Substitutions in a minibinder against cobalamin adenosyltransferase

The binder covers a patch of helices and loops on cobalamin adenosyltransferase from Bacteria candidate phyla, where leucine, isoleucine and tyrosine side chains lie among polar and charged groups. The binder itself has 67 residues and presents two helices to this surface.

Target sequence: MIMLTNKIAKVAIEDAQKEAEGLGIKISIAVVDEHGIIVNLAKMDGAFVVSPEFAYQKAYTSATLGLPTADIAKYSIPGSPYYNIVNILPGKLTTIEGGLPVIIDGNVVGGVGVGGSSDVTQDTLCAKKAVEILKAHIK

Starting binder: MRRDDLLDEIRRLLQEARRKLRRFIASADSNGDKTDAQRADDEENMREVFALLIRVEEIYEALLRRA

Here is the predicted structure of the unmutated complex.
């Protein structure tokens, strides 16, 4: 198995940024490895100031928990034991949509997070593009 | 501990946290009304996952000191 390297992450980030350009949005995108350690992070010129931090949190959360951040959100509601999950590691965890794990043969090998659009489903579209590229190069 | 040992420990802890979280999700999706005992089990599952994630953060801090 080829490892998730900075070189591979850079290719995935560039293709996600092309997706963002096609959607007419400006994003920040983060790629983390299976340990949640940043491999690469890029902020498009003009993306919201806070978007790199949200991109990181979305990547970290999806890699460490092994689920899309949108899926974790379903269980982080009032009345759930997990409703306080974002508060246990301030600045590292989020349930905001736009984070996807990179899973190959049932194993989490990393995570991608995208922030910066006013419509978080567009963040997810860009993250999906990056995951596709990562999976194609890591396999 | 060496850097590679710390990274291996993070992987192990995250794998365990993911397994426990997925067990909770499967239970939550399959059950209607829960008993008080089941709610207590869910809270224990949550506490175990949170402890694992906090331990991972402690290891990250140890990695930074060895940089």
């Amino acid at each position: 198995m080829i490892m998730l390297t900075n070189k591979i992450a850079k290719v995935a980030i560039e293709d996600a940024q092309k997706e963002a350009e096609g959607l007419g949005i400006k994003i920040s995108i983060a790629v983390v490895d299976e340990h949640g350690i940043i491999v690469n992070l890029a902020k498009m010129d003009g993306a919201f100031v806070v978007s790199p931090e949200f991109a990181y949190q979305k990547a970290y959360t999806s890699a460490t928990l092994g689920l899309p951040t949108a899926d974790i959100a379903k269980y982080s509601i009032p009345g759930s034991p997990y409703y306080n999950i974002v508060n246990i590691l301030p600045g590292k965890l989020t349930t905001i949509e736009g984070g996807l794990p990179v899973i190959i043969d049932g194993n989490v090998v990393g995570g991608v997070g995208v922030g910066g659009s006013s419509d978080v489903t567009q963040d997810t579209l860009c993250a999906k593009k990056a995951v596709e590229i990562l999976k194609a190069h890591i396999k | 501990m060496r850097r590679d040992d710390l990274l291996d420990e993070i992987r192990r802890l995250l794998q365990e946290a993911r397994r426990k979280l997925r067990r909770f999700i499967a239970s939550a999706d399959s059950n209607g009304d829960k008993t008080d005992a089941q709610r207590a089990d869910d809270e224990e599952n949550m506490r175990e996952v949170f402890a694992l994630l906090i331990r991972v953060e402690e290891i990250y801090e140890a990695l930074l000191r060895r940089a």

All structures and binding effects here are computed predictions, and experiments might show something different. Each step makes substitutions in the parent, meaning the best design so far. Residues belong to the binder unless identified as the target's.

Step 1. Q: In helix 1, R18 hydrogen-bonds to the backbone of target A63 and T64, and F24 rests on target Y75, P81 and Y82. In helix 2, L53 meets target L65 and I88. Does R18E+F24D+L53H improve or worsen binding? A: It greatly worsens predicted binding, and the parent stays. No reliable pose emerges, plausibly because a charge is reversed and two hydrophobic contacts turn polar.

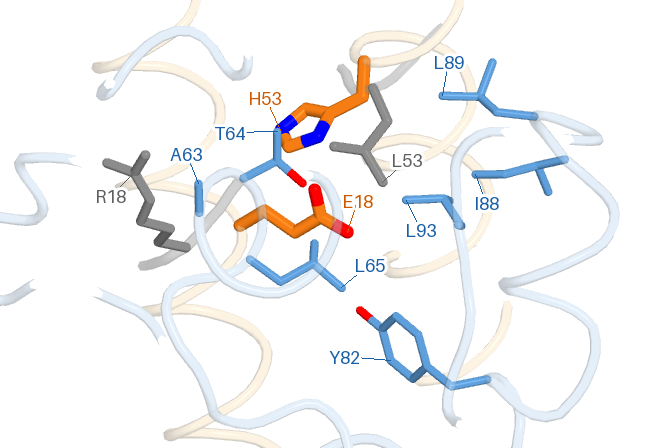
R18E and L53H laid onto the parent's pose, with old side chains gray, new ones orange and target residues, including A63, T64, L65 and I88, blue. The close-ups each come from a single predicted structure, whose polar contacts are dashed; a bond that most other predictions lack is treated as absent in the text.

Step 2. Q: In helix 1, R3 has no lasting target contact and I25 touches target Y75. Does R3P+I25V leave binding better or worse than the parent's? A: Better, by prediction, and this becomes the parent. P3 stays off the target and V25 still touches target Y75, so the contacts do not explain the gain.

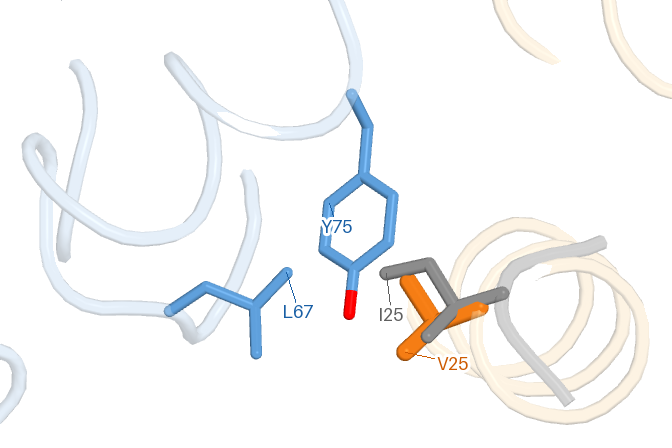
I25V beside target L67 and Y75.

Step 3. Q: L14 lies against target H35 and T64, L21 sits among target L65, L67 and Y82, and D42 grazes target P81. What does L14A+L21S+D42W do to binding? A: It is predicted to impair binding severely and is dropped. The binder cannot be placed with confidence. Shortening both helix 1 leucines probably strips away hydrophobic packing, though the bulky tryptophan may contribute.

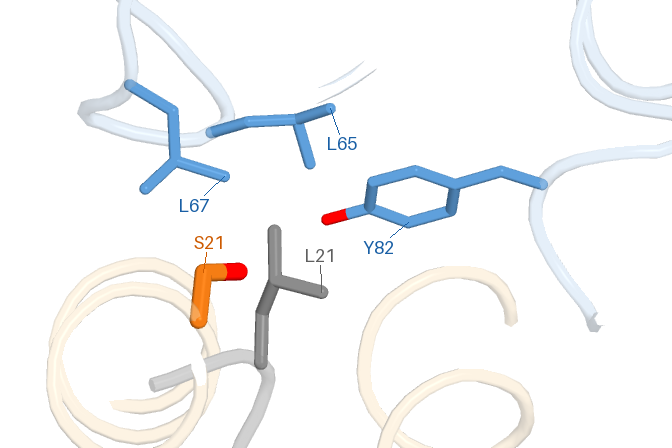
L21S with target L65, L67 and Y82.

Step 4. Q: R11 forms a salt bridge with target E34, R18 bonds to the target backbone at E34, A63 and T64, and E43 skims target P81. Is R11H+R18N+E43K an improvement? A: No, it is a large predicted regression, with no dependable pose. Histidine probably cannot sustain the salt bridge, and asparagine may be too short to reach that backbone.

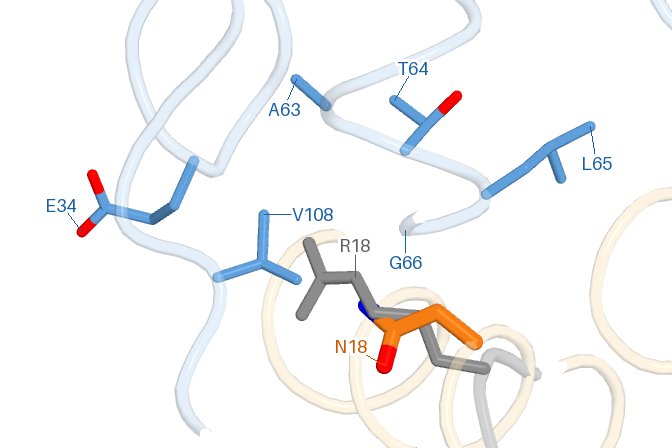
R18N near target E34, A63, T64 and V108.

Step 5. Q: Besides its backbone bonds, R18 lies along target L65, G66 and V108. In helix 2, N45 hydrogen-bonds to target Y82 and V49 touches it. Does R18F+N45Y+V49F improve or worsen binding? A: It sharply worsens modelled binding, leaving the pose uncertain. A phenyl ring cannot replace arginine's hydrogen bonds, and the other new rings may crowd target Y82.

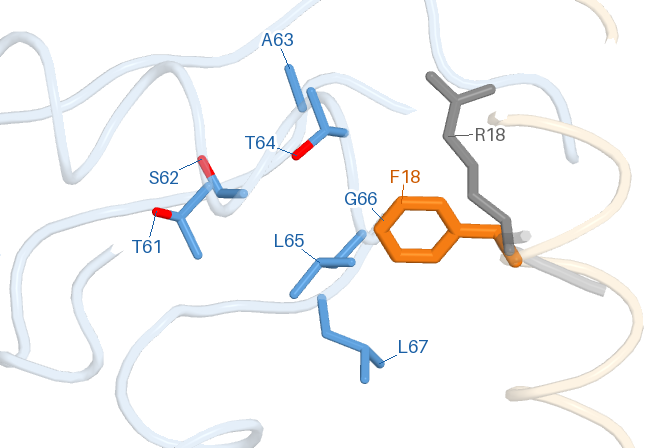
R18F laid onto the parent's pose, beside target T61 through L67.

Step 6. Q: F24 and M46, on different helices, both contact target P81 and Y82, and F24 also meets target Y75. R66 makes no persistent contact. Is binding better or worse with F24Y+M46Q+R66Q? A: Better in the prediction, so all three carry forward. Y24 and Q46 keep the same partners, and F50 now reaches target N84. More polar side chains may suit the edge of this loop, but no single substitution can be credited.

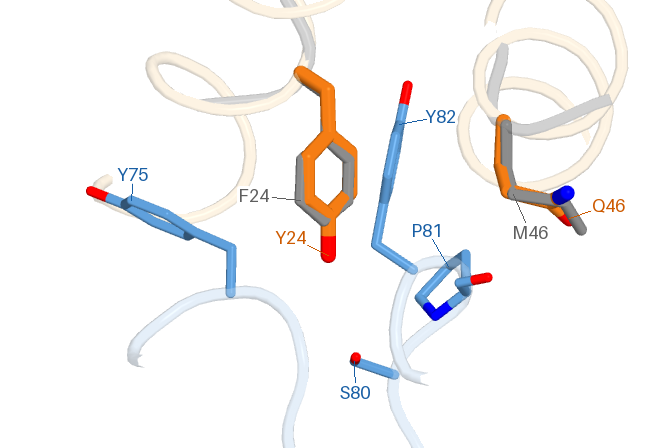
F24Y and M46Q around target Y75, S80, P81 and Y82.

Step 7. Q: R18 bonds to the target backbone, and one turn along, L21 nestles against target L65, L67 and Y82. How does R18D+L21I affect binding? A: It impairs computed binding heavily, and no convincing pose remains. Aspartate is short and ill suited to backbone carbonyls, which may explain the loss, though isoleucine's branching could also disturb packing.

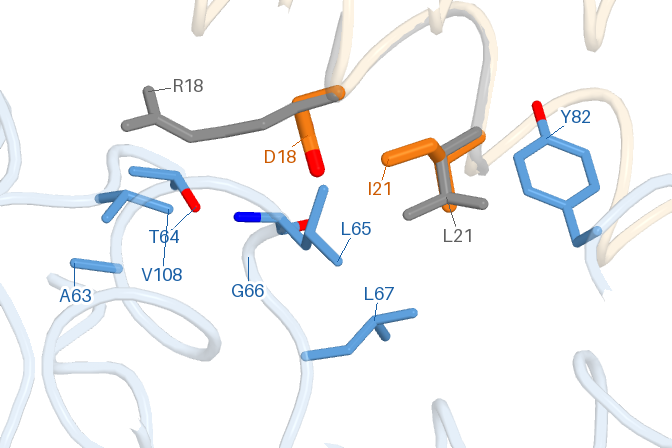
R18D and L21I laid onto the parent's pose, near target A63, T64, L65, L67 and Y82.

Step 8. Q: R18 reaches the backbone around target A63, V25 touches target Y75, and V49 touches target Y82. Does R18S+V25T+V49I represent an improvement? A: No, the prediction is a major regression, without a trustworthy pose. Losing arginine's reach is a likely cause, although the two subtler substitutions are not tested separately.

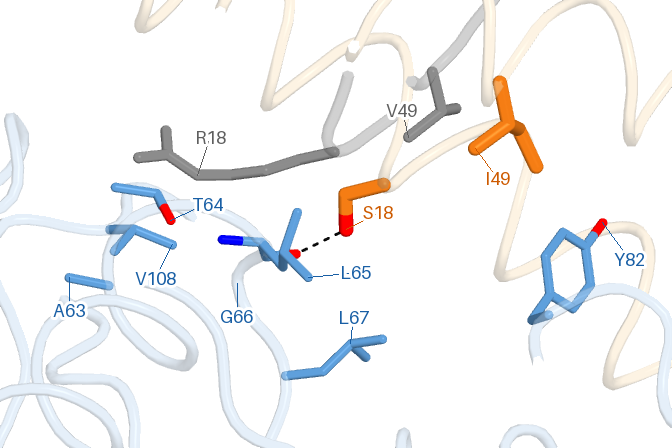
R18S and V49I with target A63, T64, L65 and Y82.

Step 9. Q: L7 contacts target H35 through packing and a backbone hydrogen bond, while Q46 lies against target P81 and Y82. Does L7F+Q46E improve or worsen binding? A: It worsens predicted binding greatly. Both positions keep their contacts, F7 adds target I37, and binder Y60 bonds to the backbone of target H35, so the contacts do not account for the loss. Placing a charge against the target's proline and tyrosine rings may be costly.

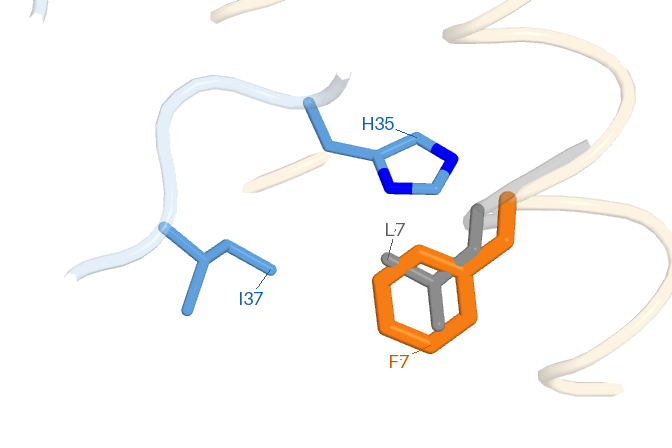
L7F beside target H35 and I37.

Step 10. Q: I10 touches target H35, R18 bonds to the backbone of target E34, A63 and T64, and D29 hydrogen-bonds to target Y75. Does I10M+R18Q+D29E bind better or worse than the parent? A: Neither; predicted binding is about equal, and the parent stays. M10 and E29 preserve their contacts, and Q18 still bonds to target A63 and T64, though not E34. This suggests that a long hydrogen-bond donor can serve at position 18 without a positive charge.

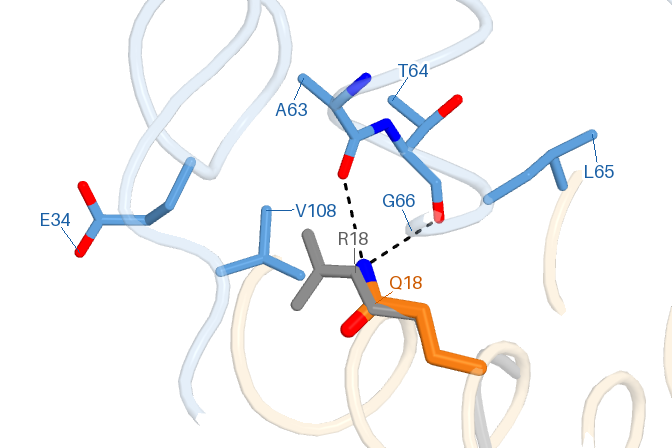
R18Q with target E34, A63, T64, L65, G66 and V108.

Step 11. Q: L14 covers target H35 and T64, L21 meets target L65, L67 and Y82, and D29 bonds to target Y75. What does L14G+L21Y+D29N do to binding? A: It is expected to impair binding severely. Y21 and N29 retain those partners, but G14 loses hold of the target, and R18 gives up target E34 and G66. Glycine probably leaves a gap and loosens helix 1, while the tyrosine hydroxyl may sit poorly among leucines.

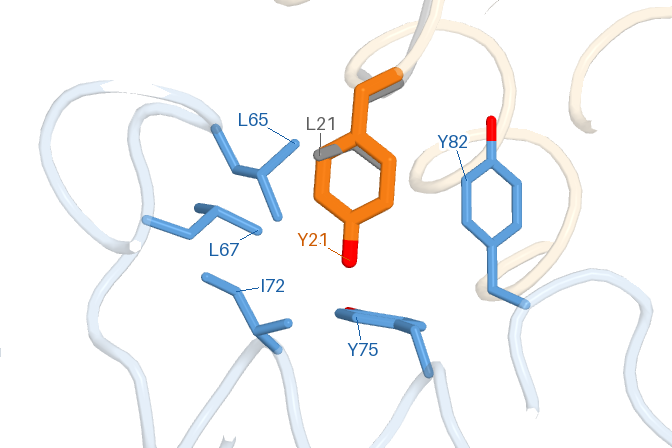
L21Y among target L65, L67, I72, Y75 and Y82.

Step 12. Q: In helix 2, D42 brushes target P81, and F50 spans target Y82, N84, I85 and I88. Is D42E+F50I an improvement? A: No, it is a large computed regression. E42 remains peripheral, while I50 reaches only target I88, which L53 no longer touches. The smaller, branched side chain apparently cannot cover the surface that the ring does.

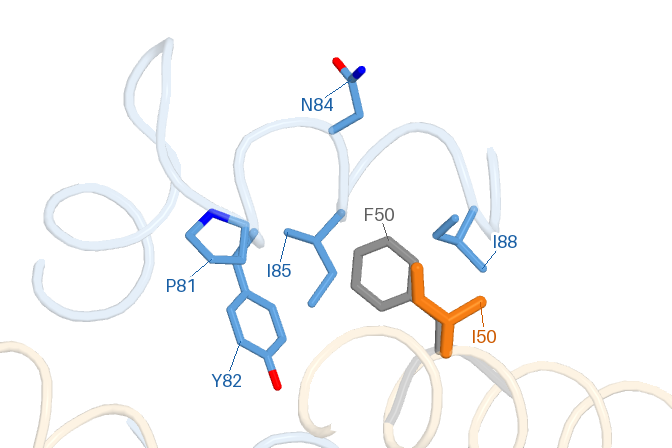
F50I facing target Y82, N84, I85 and I88.

Step 13. Q: L21 contacts target L65, L67 and Y82, R23 has no stable target partner, and F50 lies across target Y82, N84, I85 and I88. Does L21F+R23E+F50Y improve or worsen binding? A: It improves predicted binding and becomes the parent. F21 additionally reaches target I72, Y50 hydrogen-bonds to target N84 and the I85 backbone, and E23 stays off the target. Y24 gains a bond to target S80, although R18 loses its bond to target T64. Fuller packing at 21 and the hydroxyl at 50 may both help, but their effects are not separated.

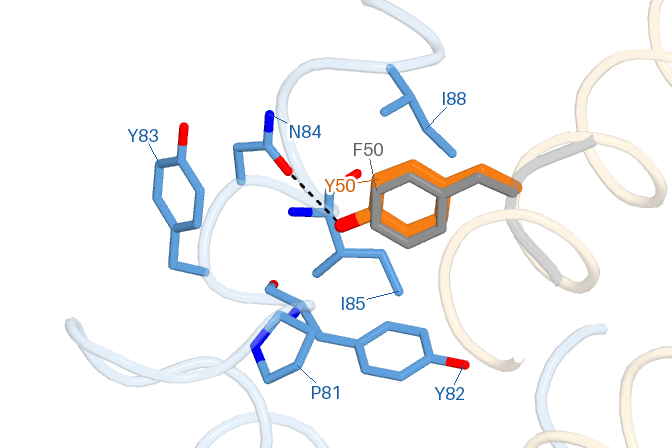
F50Y facing target Y82, N84, I85 and I88.

Step 14. Q: A28 touches target Y75, and D42 only just reaches target P81. Does A28V+D42N leave binding better or worse? A: Neither; modelled binding is about equal, so the parent is kept. Both positions retain their contacts, and Y24 trades its bond to target S80 for one to the target Y75 backbone. These sites seem to tolerate modest changes.

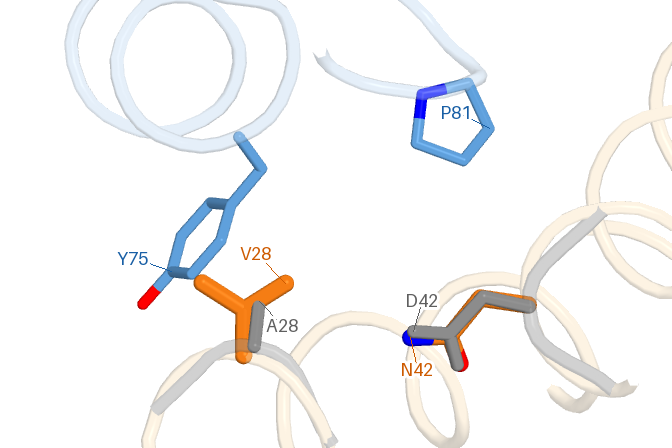
A28V and D42N near target Y75 and P81.

Step 15. Q: D5 makes no regular target contact, while E57 touches target L89 and forms a salt bridge with target K92. What does D5E+E57N do to binding? A: It leaves predicted binding essentially unchanged and is not carried forward. N57 keeps target L89 and hydrogen-bonds to target K92, which binder Y60 now touches too. These contacts may compensate for the salt bridge.

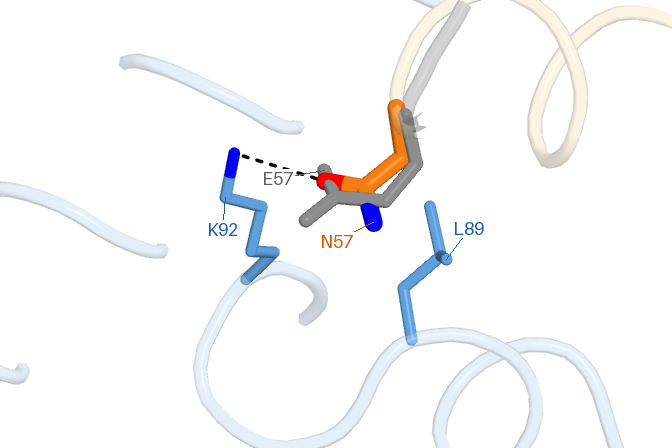
E57N beside target L89 and K92.

Step 16. Q: F21 sits among target L65, L67, I72 and Y82, and I54 grazes target L89. Does F21N+I54M represent an improvement? A: No, a steep regression is predicted, with no reliable pose. Putting a small polar amide into this hydrophobic patch is the likelier cause, since position 54 is marginal to the interface.

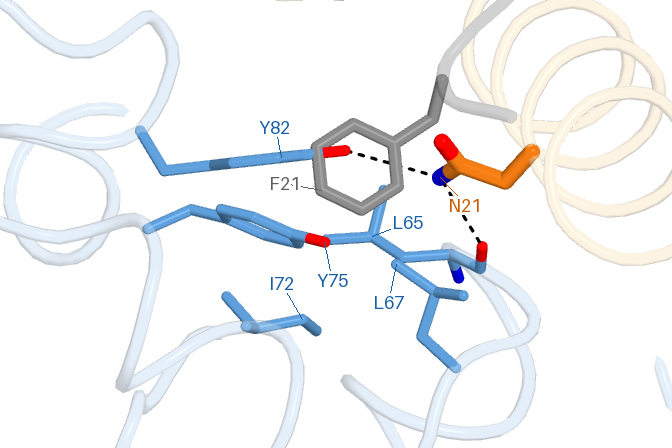
F21N among target L65, L67, I72, Y75 and Y82.

Step 17. Q: R18 bonds to the backbone of target E34 and A63, V25 touches target Y75, and Y50 engages target Y82, N84, I85 and I88. Does R18S+V25I+Y50R improve or worsen binding? A: It worsens predicted binding, and the parent stays. S18 keeps only target L65, and R50 only target I88. I25 adds target L67 and binder Y60 bonds to target Y60, but these gains probably cannot offset the lost hydrogen bonds and ring packing.

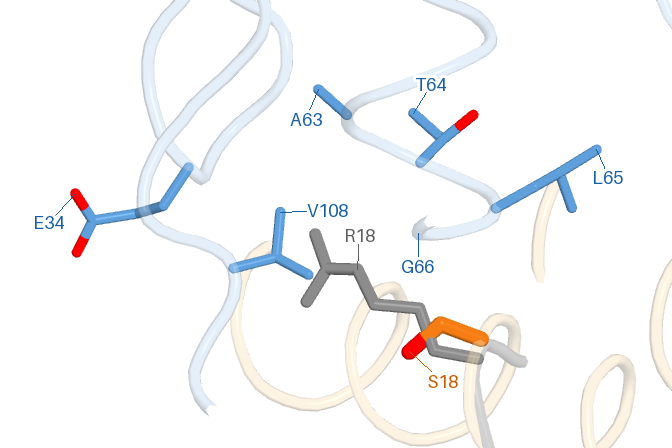
R18S with target E34, A63, T64, L65, G66 and V108.

The best design overall comes from step 13 and carries R3P+L21F+R23E+F24Y+I25V+M46Q+F50Y+R66Q. It is predicted to bind far better than the start, with a confidently modelled interface.

Final binder: MRPDDLLDEIRRLLQEARRKFREYVASADSNGDKTDAQRADDEENQREVYALLIRVEEIYEALLRQA

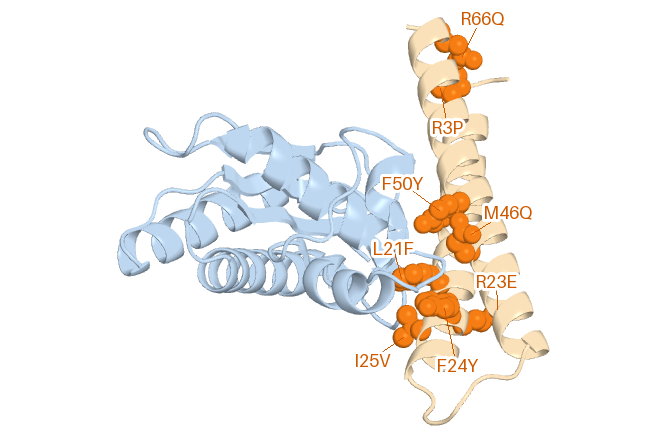
The whole final complex, with the target pale blue, the binder pale orange and side chains that differ from the start as orange spheres.

For this target, the predictions favor an interface carried by binder positions 14, 18, 21 and 50, though every step combines substitutions and individual roles are inferred. They favor leucine at 14 against target H35 and T64, and a long hydrogen-bond donor at 18, arginine or glutamine, for the backbone around target A63. Position 21 suits leucine or, as in the best design, phenylalanine against the hydrophobic patch at target L65 and L67. Position 50 suits an aromatic ring, with tyrosine adding hydrogen bonds to target N84 and I85.

Around this core, the favored design surrounds target Y82 with Y24, N45, Q46 and V49, meets target Y75 with V25, A28 and D29, and pairs R11 with target E34. Positions 10, 28, 29 and 57 appear to accept modest changes. The predictions argue against short, acidic or aromatic residues at 18, very small ones at 14, small polar ones at 21, and loss of the ring at 50. They also disfavor combining phenylalanine at 7 with glutamate at 46, even though that variant gains contacts.